# Nanobody substitutions against an HTH luxR-type domain-containing protein

The target was an HTH luxR-type domain-containing protein from Rhodobacterales.

Target sequence: MVAAPQVITDDLPADTQSVTFEKVNAGMTVLRRLETGPLPDVMLLDFDFPGFTGLKGIQTVRALLGTRPLGAVVPGAPLELARRLLAVGADAVLPVATPGVALRAAVSLLAAGQRFVIVAPTARPEGHSAAEPLSERELQVLEGICDGLQNKEIAHAFHVQEVTVKMHVRAIIRKLGARNRTQAAMIARDLGIV

Starting nanobody, numbered sequentially along the chain: QVQLVESGGGLVQAGGSLRLSCAASGSISSIQLVGWYRQAPGKERELVAAIVIDNGSTYYADSVKGRFTISRDNAKNTVYLQMNSLKPEDTAVYYCAAYDFARPADYWGQGTQVTVSS

Co-folded model of the target and the binder:
Amino acid sequence: MVAAPQVITDDLPADTQSVTFEKVNAGMTVLRRLETGPLPDVMLLDFDFPGFTGLKGIQTVRALLGTRPLGAVVPGAPLELARRLLAVGADAVLPVATPGVALRAAVSLLAAGQRFVIVAPTARPEGHSAAEPLSERELQVLEGICDGLQNKEIAHAFHVQEVTVKMHVRAIIRKLGARNRTQAAMIARDLGIV
Amino acid sequence: QVQLVESGGGLVQAGGSLRLSCAASGSISSIQLVGWYRQAPGKERELVAAIVIDNGSTYYADSVKGRFTISRDNAKNTVYLQMNSLKPEDTAVYYCAAYDFARPADYWGQGTQVTVSS
Repeated sequence: MVAAPQVITDDLPADTQSVTFEKVNAGMTVLRRLETGPLPDVMLLDFDFPGFTGLKGIQTVRALLGTRPLGAVVPGAPLELARRLLAVGADAVLPVATPGVALRAAVSLLAAGQRFVIVAPTARPEGHSAAEPLSERELQVLEGICDGLQNKEIAHAFHVQEVTVKMHVRAIIRKLGARNRTQAAMIARDLGIV
Repeated sequence: QVQLVESGGGLVQAGGSLRLSCAASGSISSIQLVGWYRQAPGKERELVAAIVIDNGSTYYADSVKGRFTISRDNAKNTVYLQMNSLKPEDTAVYYCAAYDFARPADYWGQGTQVTVSS
């Protein structure tokens, strides 16, 4: 079963003798199928799928799917997001724009009981390898950003200079693959980091 | 862009062995999944084996499980398919495919012919 937006469901591989693809684009259909069965042998769930969004969506589907293979499909996957998706019950992490041929290979790996992460480099411009973990101070600064604090307010709260906070904000933006401070806050909330 | 060059195909007697190579060049840093496919005359192209570059996880079609081994050499940017105990049914053109997930596209080699005589 592939629970995904229209774009990814239009790229589904053709059926084969050993694999049948079933696409679902409605949250109520997913819920009915998972509650009343029969359960799919393998499931892919888009991170933005209506009614099952985000990390909570993956947790909910894992609870209903039992031990059956579950892949998360995400719009690009910083290493931290991938780790959290695996922690909440995904067996694999795939990018949104997975070509139909690559999707067949990934489903075959999942059905074989393999666990894996296929991380697209961030859609952000160059220079960033796999995302570094945020430091404890960077997480604290990020929390202040998500609370709407200005750099000077964050600096005051931590008894540091504003220039020190600016350095942490730049590192956070880079590590989250964000374009700016505002997007970093959005990414942090979407990932459940803060 | 990504370019793939297959090599190692040829004619072999049943029970014999071949090792296919898929050498990748170009903008390959975002290639994380490689598959070997085959197409016999009059048949659909089928996935034979796949490997995840980062962690080495593998898949094998039931028809080749126990006989074929996919492996990687990341230093050489090369993926191998060791084919043992070859059967006439393994006769096909073998293609490697690499998946670029940063610029979502699949890349294909031109294929290498494997012919297994009885």

All structures and outcomes here were computed, and none was tested experimentally.

## Phenylalanine 101 to isoleucine

The nanobody's Phe101, in CDR3, rested against target Pro95, Thr98, Ala102 and Ile118. With isoleucine there, predicted affinity was higher, and this candidate became the working design. Ile101 met target Val119 and Ala120 instead, while nanobody Tyr99 and Asp106 reached target Pro99. Nanobody Gln32 lost a backbone hydrogen bond to the target, but the smaller side chain may have let CDR3 settle better.

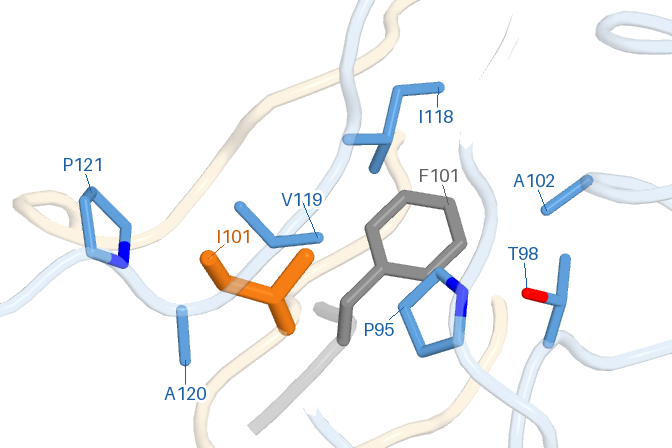
Phenylalanine 101 (gray) to isoleucine (orange), with target residues in blue, including Pro95, Ile118 and Val119. The close-ups each come from a single predicted structure, whose polar contacts are dashed; the description keeps to bonds found in a majority of the models.

## Serine 57 to arginine, tyrosine 59 to arginine, aspartate 106 to phenylalanine

In CDR2, Ser57 hydrogen-bonded to target Gln114 and Arg115, and Tyr59 lay against target Ser108 and Leu109. In CDR3, Asp106 hydrogen-bonded to the backbone of target Val101 and Ala102. The predicted effect was strongly negative, and no reliable pose emerged. Lost hydrogen bonds or added bulk could have been responsible.

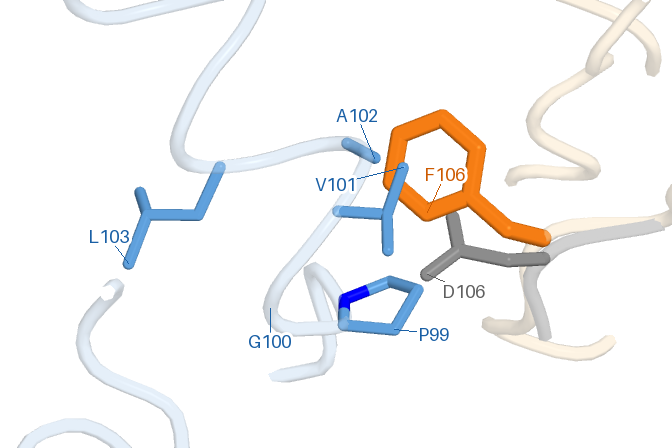
Aspartate 106 to phenylalanine, overlaid on the earlier pose near target Pro99, Val101 and Ala102.

## Leucine 33 to tryptophan, tyrosine 99 to tryptophan, aspartate 106 to tyrosine

Leu33, in CDR1, touched target Ala102 and Ala105; Tyr99 touched target Thr98, Pro99 and Ala102; and Asp106 bonded to the backbone nearby. Predicted affinity was much lower, with the nanobody's placement uncertain. Together, the larger rings probably crowded this end of the target helix.

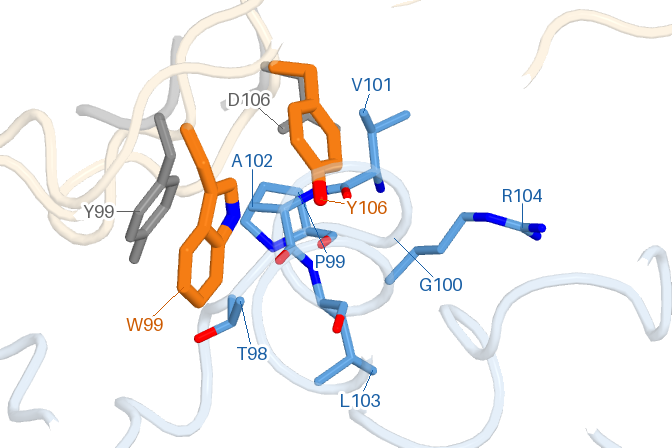
Aspartate 106 to tyrosine and tyrosine 99 to tryptophan, overlaid on the earlier pose near target Pro99 and Ala102.

## Tyrosine 59 to leucine

This candidate changed only the ring lying on target Ser108 and Leu109. The predicted effect was sharply negative. No dependable pose remained, suggesting that hydrophobicity alone was insufficient beside the polar serine.

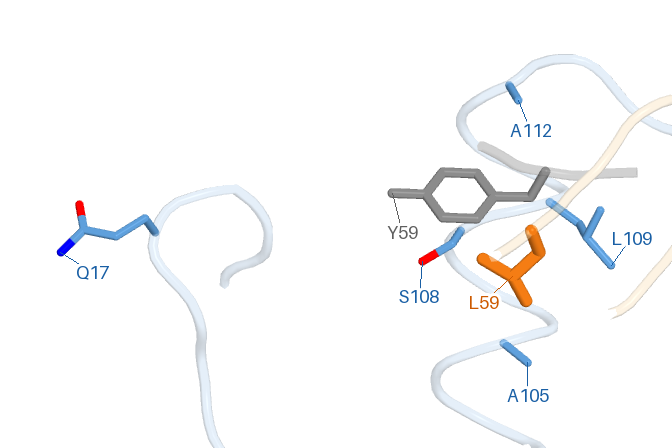
Tyrosine 59 to leucine, beside target Ser108 and Leu109.

## Isoleucine 101 to phenylalanine, alanine 105 to lysine, aspartate 106 to serine

In CDR3, Ile101 contacted target Val119 and Ala120, Ala105 grazed target Pro99, and Asp106 held its backbone bonds. Predicted affinity came out lower. Phe101 returned to target Pro95, Thr98 and Ile118, Lys105 found no lasting partner, and Ser106 only brushed target Pro99. Both the restored ring and the lost aspartate were plausible causes.

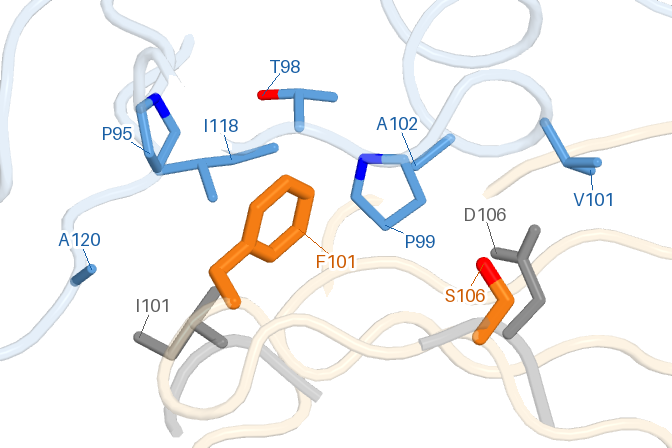
Isoleucine 101 to phenylalanine and aspartate 106 to serine, near target Pro95, Pro99 and Ile118.

## Tyrosine 99 to phenylalanine, isoleucine 101 to valine, aspartate 106 to glutamate

Tyr99 sat on target Thr98, Pro99 and Ala102, Ile101 on target Val119 and Ala120, and Asp106 on target Pro99 and Val101. The predicted effect was positive, and all three substitutions entered the working design.

Phe99 additionally reached target Pro95 and Ile118, and the nanobody's Val101 also gained Ile118. Glu106 kept the aspartate's packing without its backbone hydrogen bonds. Dropping a hydroxyl and trimming a neighbor may have seated the ring better on this nonpolar patch, though no substitution could be credited individually.

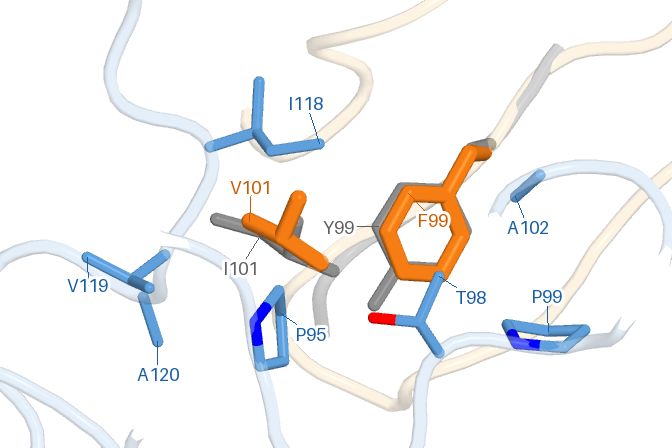
Tyrosine 99 to phenylalanine and isoleucine 101 to valine, near target Pro95, Ile118 and Val119.

## Valine 52 to leucine

Val52, in CDR2, nestled against target Leu109 and Phe116. Leucine gave lower predicted affinity. It kept both partners, and nanobody Leu33 gained target Ala106, so the contacts did not explain the decline.

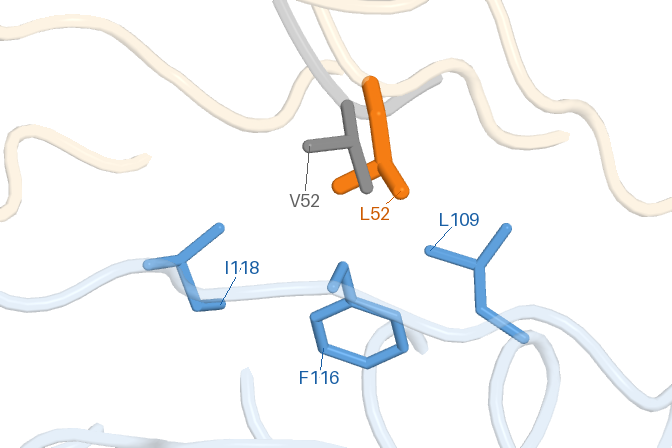
Valine 52 to leucine, beside target Leu109, Phe116 and Ile118.

## Alanine 50 to tryptophan

Ala50, in CDR2, made only glancing contact with target Ala105 and Leu109. Tryptophan had a large negative predicted effect and left no trustworthy pose. There was probably too little room for its ring against the helix.

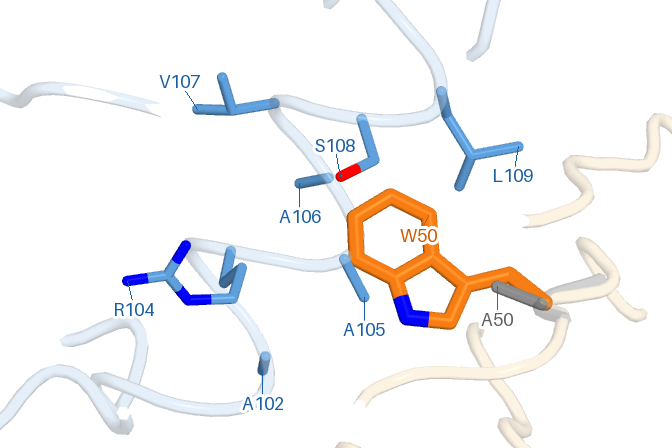
Alanine 50 to tryptophan, overlaid on the earlier pose near target Ala105 and Leu109.

## Leucine 33 to isoleucine, phenylalanine 99 to glutamate, proline 104 to tyrosine

Leu33 touched target Ala102, Phe99 covered the patch around target Pro95 and Ile118, and Pro104, in CDR3, met target Ala97. Predicted affinity was far lower, and the pose was unresolved. Burying a charge at position 99 was a likely cost, although the other substitutions could have contributed.

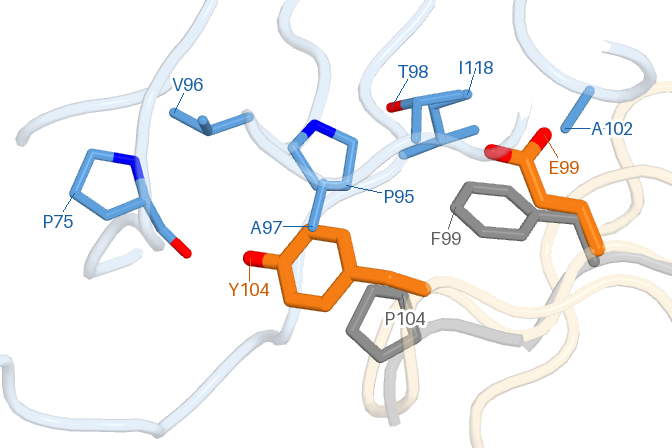
Phenylalanine 99 to glutamate and proline 104 to tyrosine, overlaid on the earlier pose near target Pro95 and Ala97.

## Alanine 105 to tyrosine

The nanobody's Ala105 scarcely reached target Pro99. Predicted affinity was essentially unchanged with tyrosine, so the working design kept alanine. The ring formed no persistent contact and presumably faced solvent.

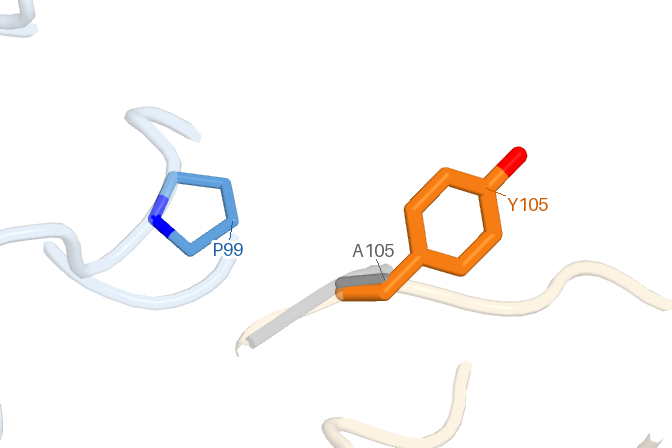
Alanine 105 to tyrosine, near target Pro99.

## Serine 57 to asparagine, phenylalanine 99 to valine, valine 101 to isoleucine

Ser57 hydrogen-bonded to target Gln114, while nanobody Phe99 and Val101 shared target Ile118. The combined predicted effect was strongly negative, with no credible placement. Isoleucine had served at 101 before, so suspicion fell more on the missing ring or the altered serine.

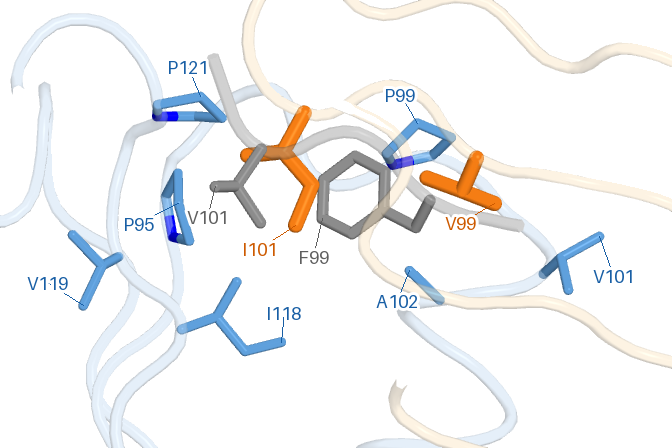
Phenylalanine 99 to valine and valine 101 to isoleucine, near target Pro95, Ile118 and Val119.

## Tyrosine 59 to threonine

Tyr59 still lay on target Ser108 and Leu109. The predicted effect was about neutral, and tyrosine was retained. Threonine kept both partners and hydrogen-bonded to the side chain and backbone of Ser108. Those bonds, which leucine's side chain could not offer, may have compensated for losing the ring.

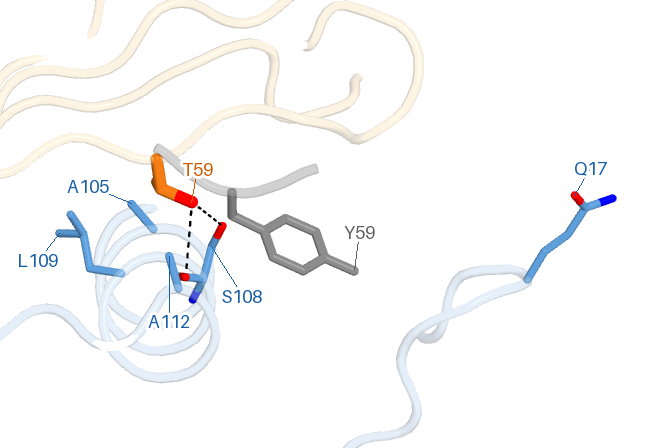
Tyrosine 59 to threonine, beside target Ser108 and Leu109.

## Glutamine 32 to glutamate

Gln32, in CDR1, leaned on target Ile118. Predicted affinity dropped steeply, and no reliable pose was found. Since the two side chains have nearly the same shape, the likely problem was a negative charge beside a hydrophobic residue.

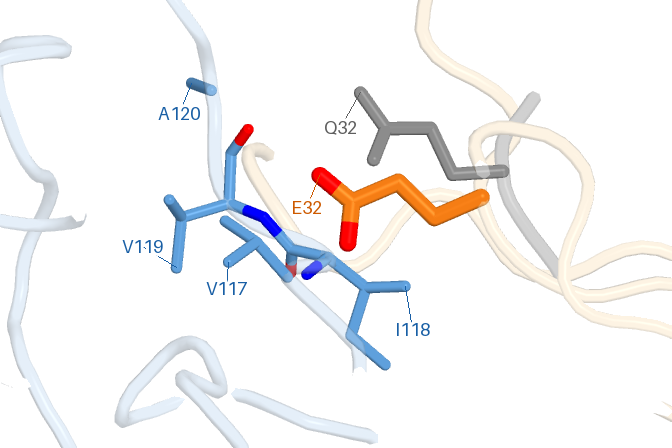
Glutamine 32 to glutamate, overlaid on the earlier pose near target Ile118 and Val119.

## Valine 101 to phenylalanine

The nanobody's Val101 lay along target Ile118, Val119 and Ala120. Restoring the original ring made predicted affinity much lower. Phe101 took over target Pro95 and Thr98 from Phe99, and framework Tyr37 lost its hydrogen bond to the backbone of target Val101. The two rings apparently competed for one patch.

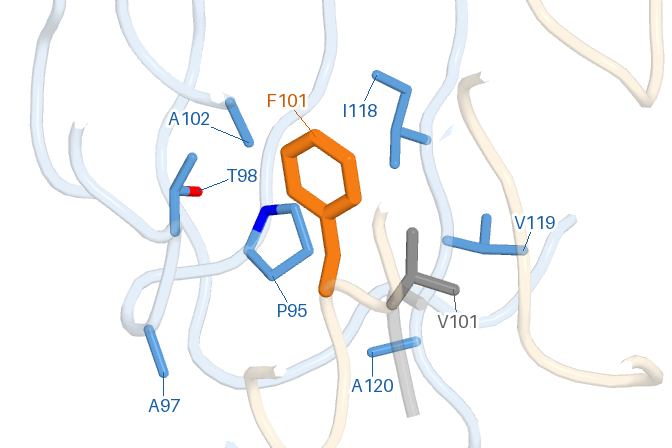
Valine 101 to phenylalanine, near target Pro95, Thr98 and Ile118.

## Threonine 58 to histidine

Thr58, in CDR2, hydrogen-bonded through its backbone to target Gln114. Histidine made little difference to predicted affinity and was not adopted. The bond survived, as expected for one made by the main chain, and nanobody Ser57 regained a bond to the backbone of target Arg115.

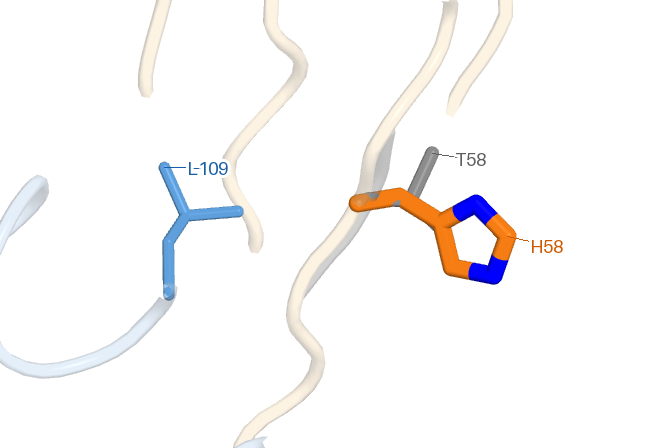
Threonine 58 to histidine, near target Leu109.

## Valine 52 to asparagine, tyrosine 59 to leucine, alanine 102 to leucine

Val52 and Tyr59 both contacted target Leu109, while the nanobody's Ala102, in CDR3, skimmed target Ala120. A large negative predicted effect followed, without a dependable pose. Leucine at 59 had done this alone in an earlier design, so little could be inferred about the other substitutions.

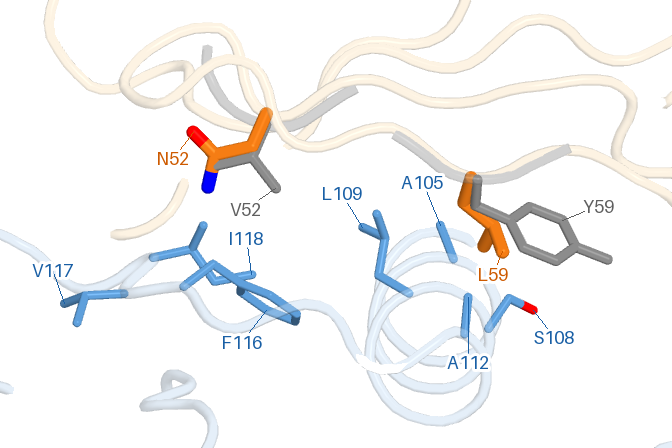
Tyrosine 59 to leucine and valine 52 to asparagine, overlaid on the earlier pose near target Leu109 and Phe116.

## Glutamine 32 to isoleucine, valine 52 to methionine, valine 101 to leucine

Nanobody Gln32 and Val101 both touched target Ile118, and Val52 met target Leu109 and Phe116. Predicted affinity was far lower, and the placement was uncertain. All the new side chains were hydrophobic, so shape may have mattered more than added nonpolar surface.

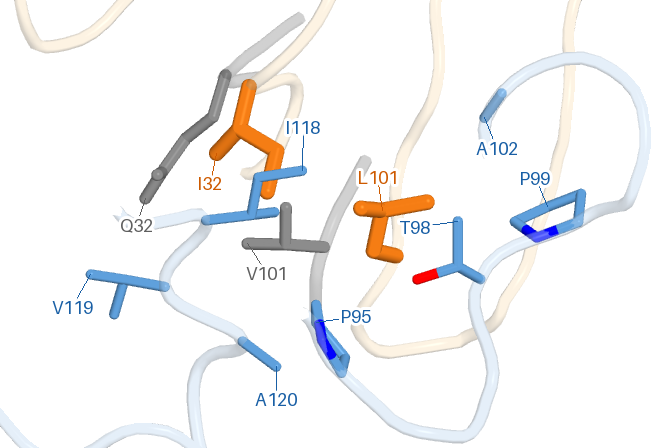
Valine 101 to leucine and glutamine 32 to isoleucine, near target Ile118, Val119 and Ala120.

## What the target wants from a binder

The best design carried tyrosine 99 to phenylalanine, phenylalanine 101 to valine and aspartate 106 to glutamate. Its interface was confidently modelled, and its predicted affinity was much higher than at the start.

Final nanobody: QVQLVESGGGLVQAGGSLRLSCAASGSISSIQLVGWYRQAPGKERELVAAIVIDNGSTYYADSVKGRFTISRDNAKNTVYLQMNSLKPEDTAVYYCAAFDVARPAEYWGQGTQVTVSS

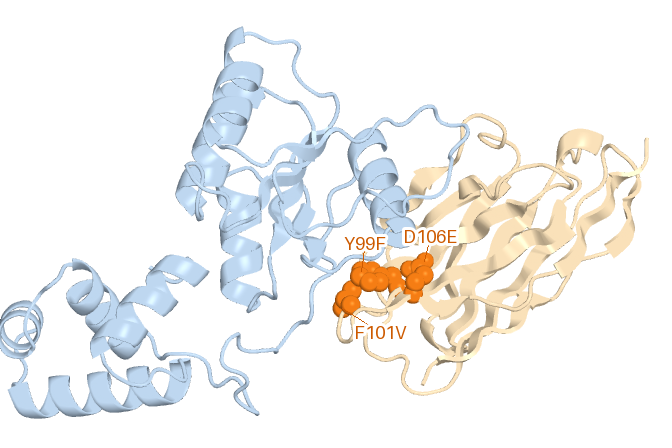
The final complex, with the target pale blue, the nanobody pale orange and side chains that differ from the start as orange spheres.

The predictions favored a single CDR3 ring, Phe99, on the patch around target Pro95, Pro99 and Ile118, with a small branched residue at nanobody position 101 along target Ile118 to Ala120. Glu106 and framework Tyr37 and Trp108 packed around target Val101.

In CDR2, the predictions favored compact Val52 against target Leu109 and Phe116, and tyrosine or threonine at 59 beside target Ser108. The best design also kept hydrogen bonds from Asn55, Ser57 and Thr58 to target Gln114 and Arg115. Nanobody positions 58 and 105 each tolerated a larger residue without predicted gain.

The nanobody changes that the predictions argued against were phenylalanine at 101, tryptophan at 50, leucine at 52 or 59, and a negative charge at 32.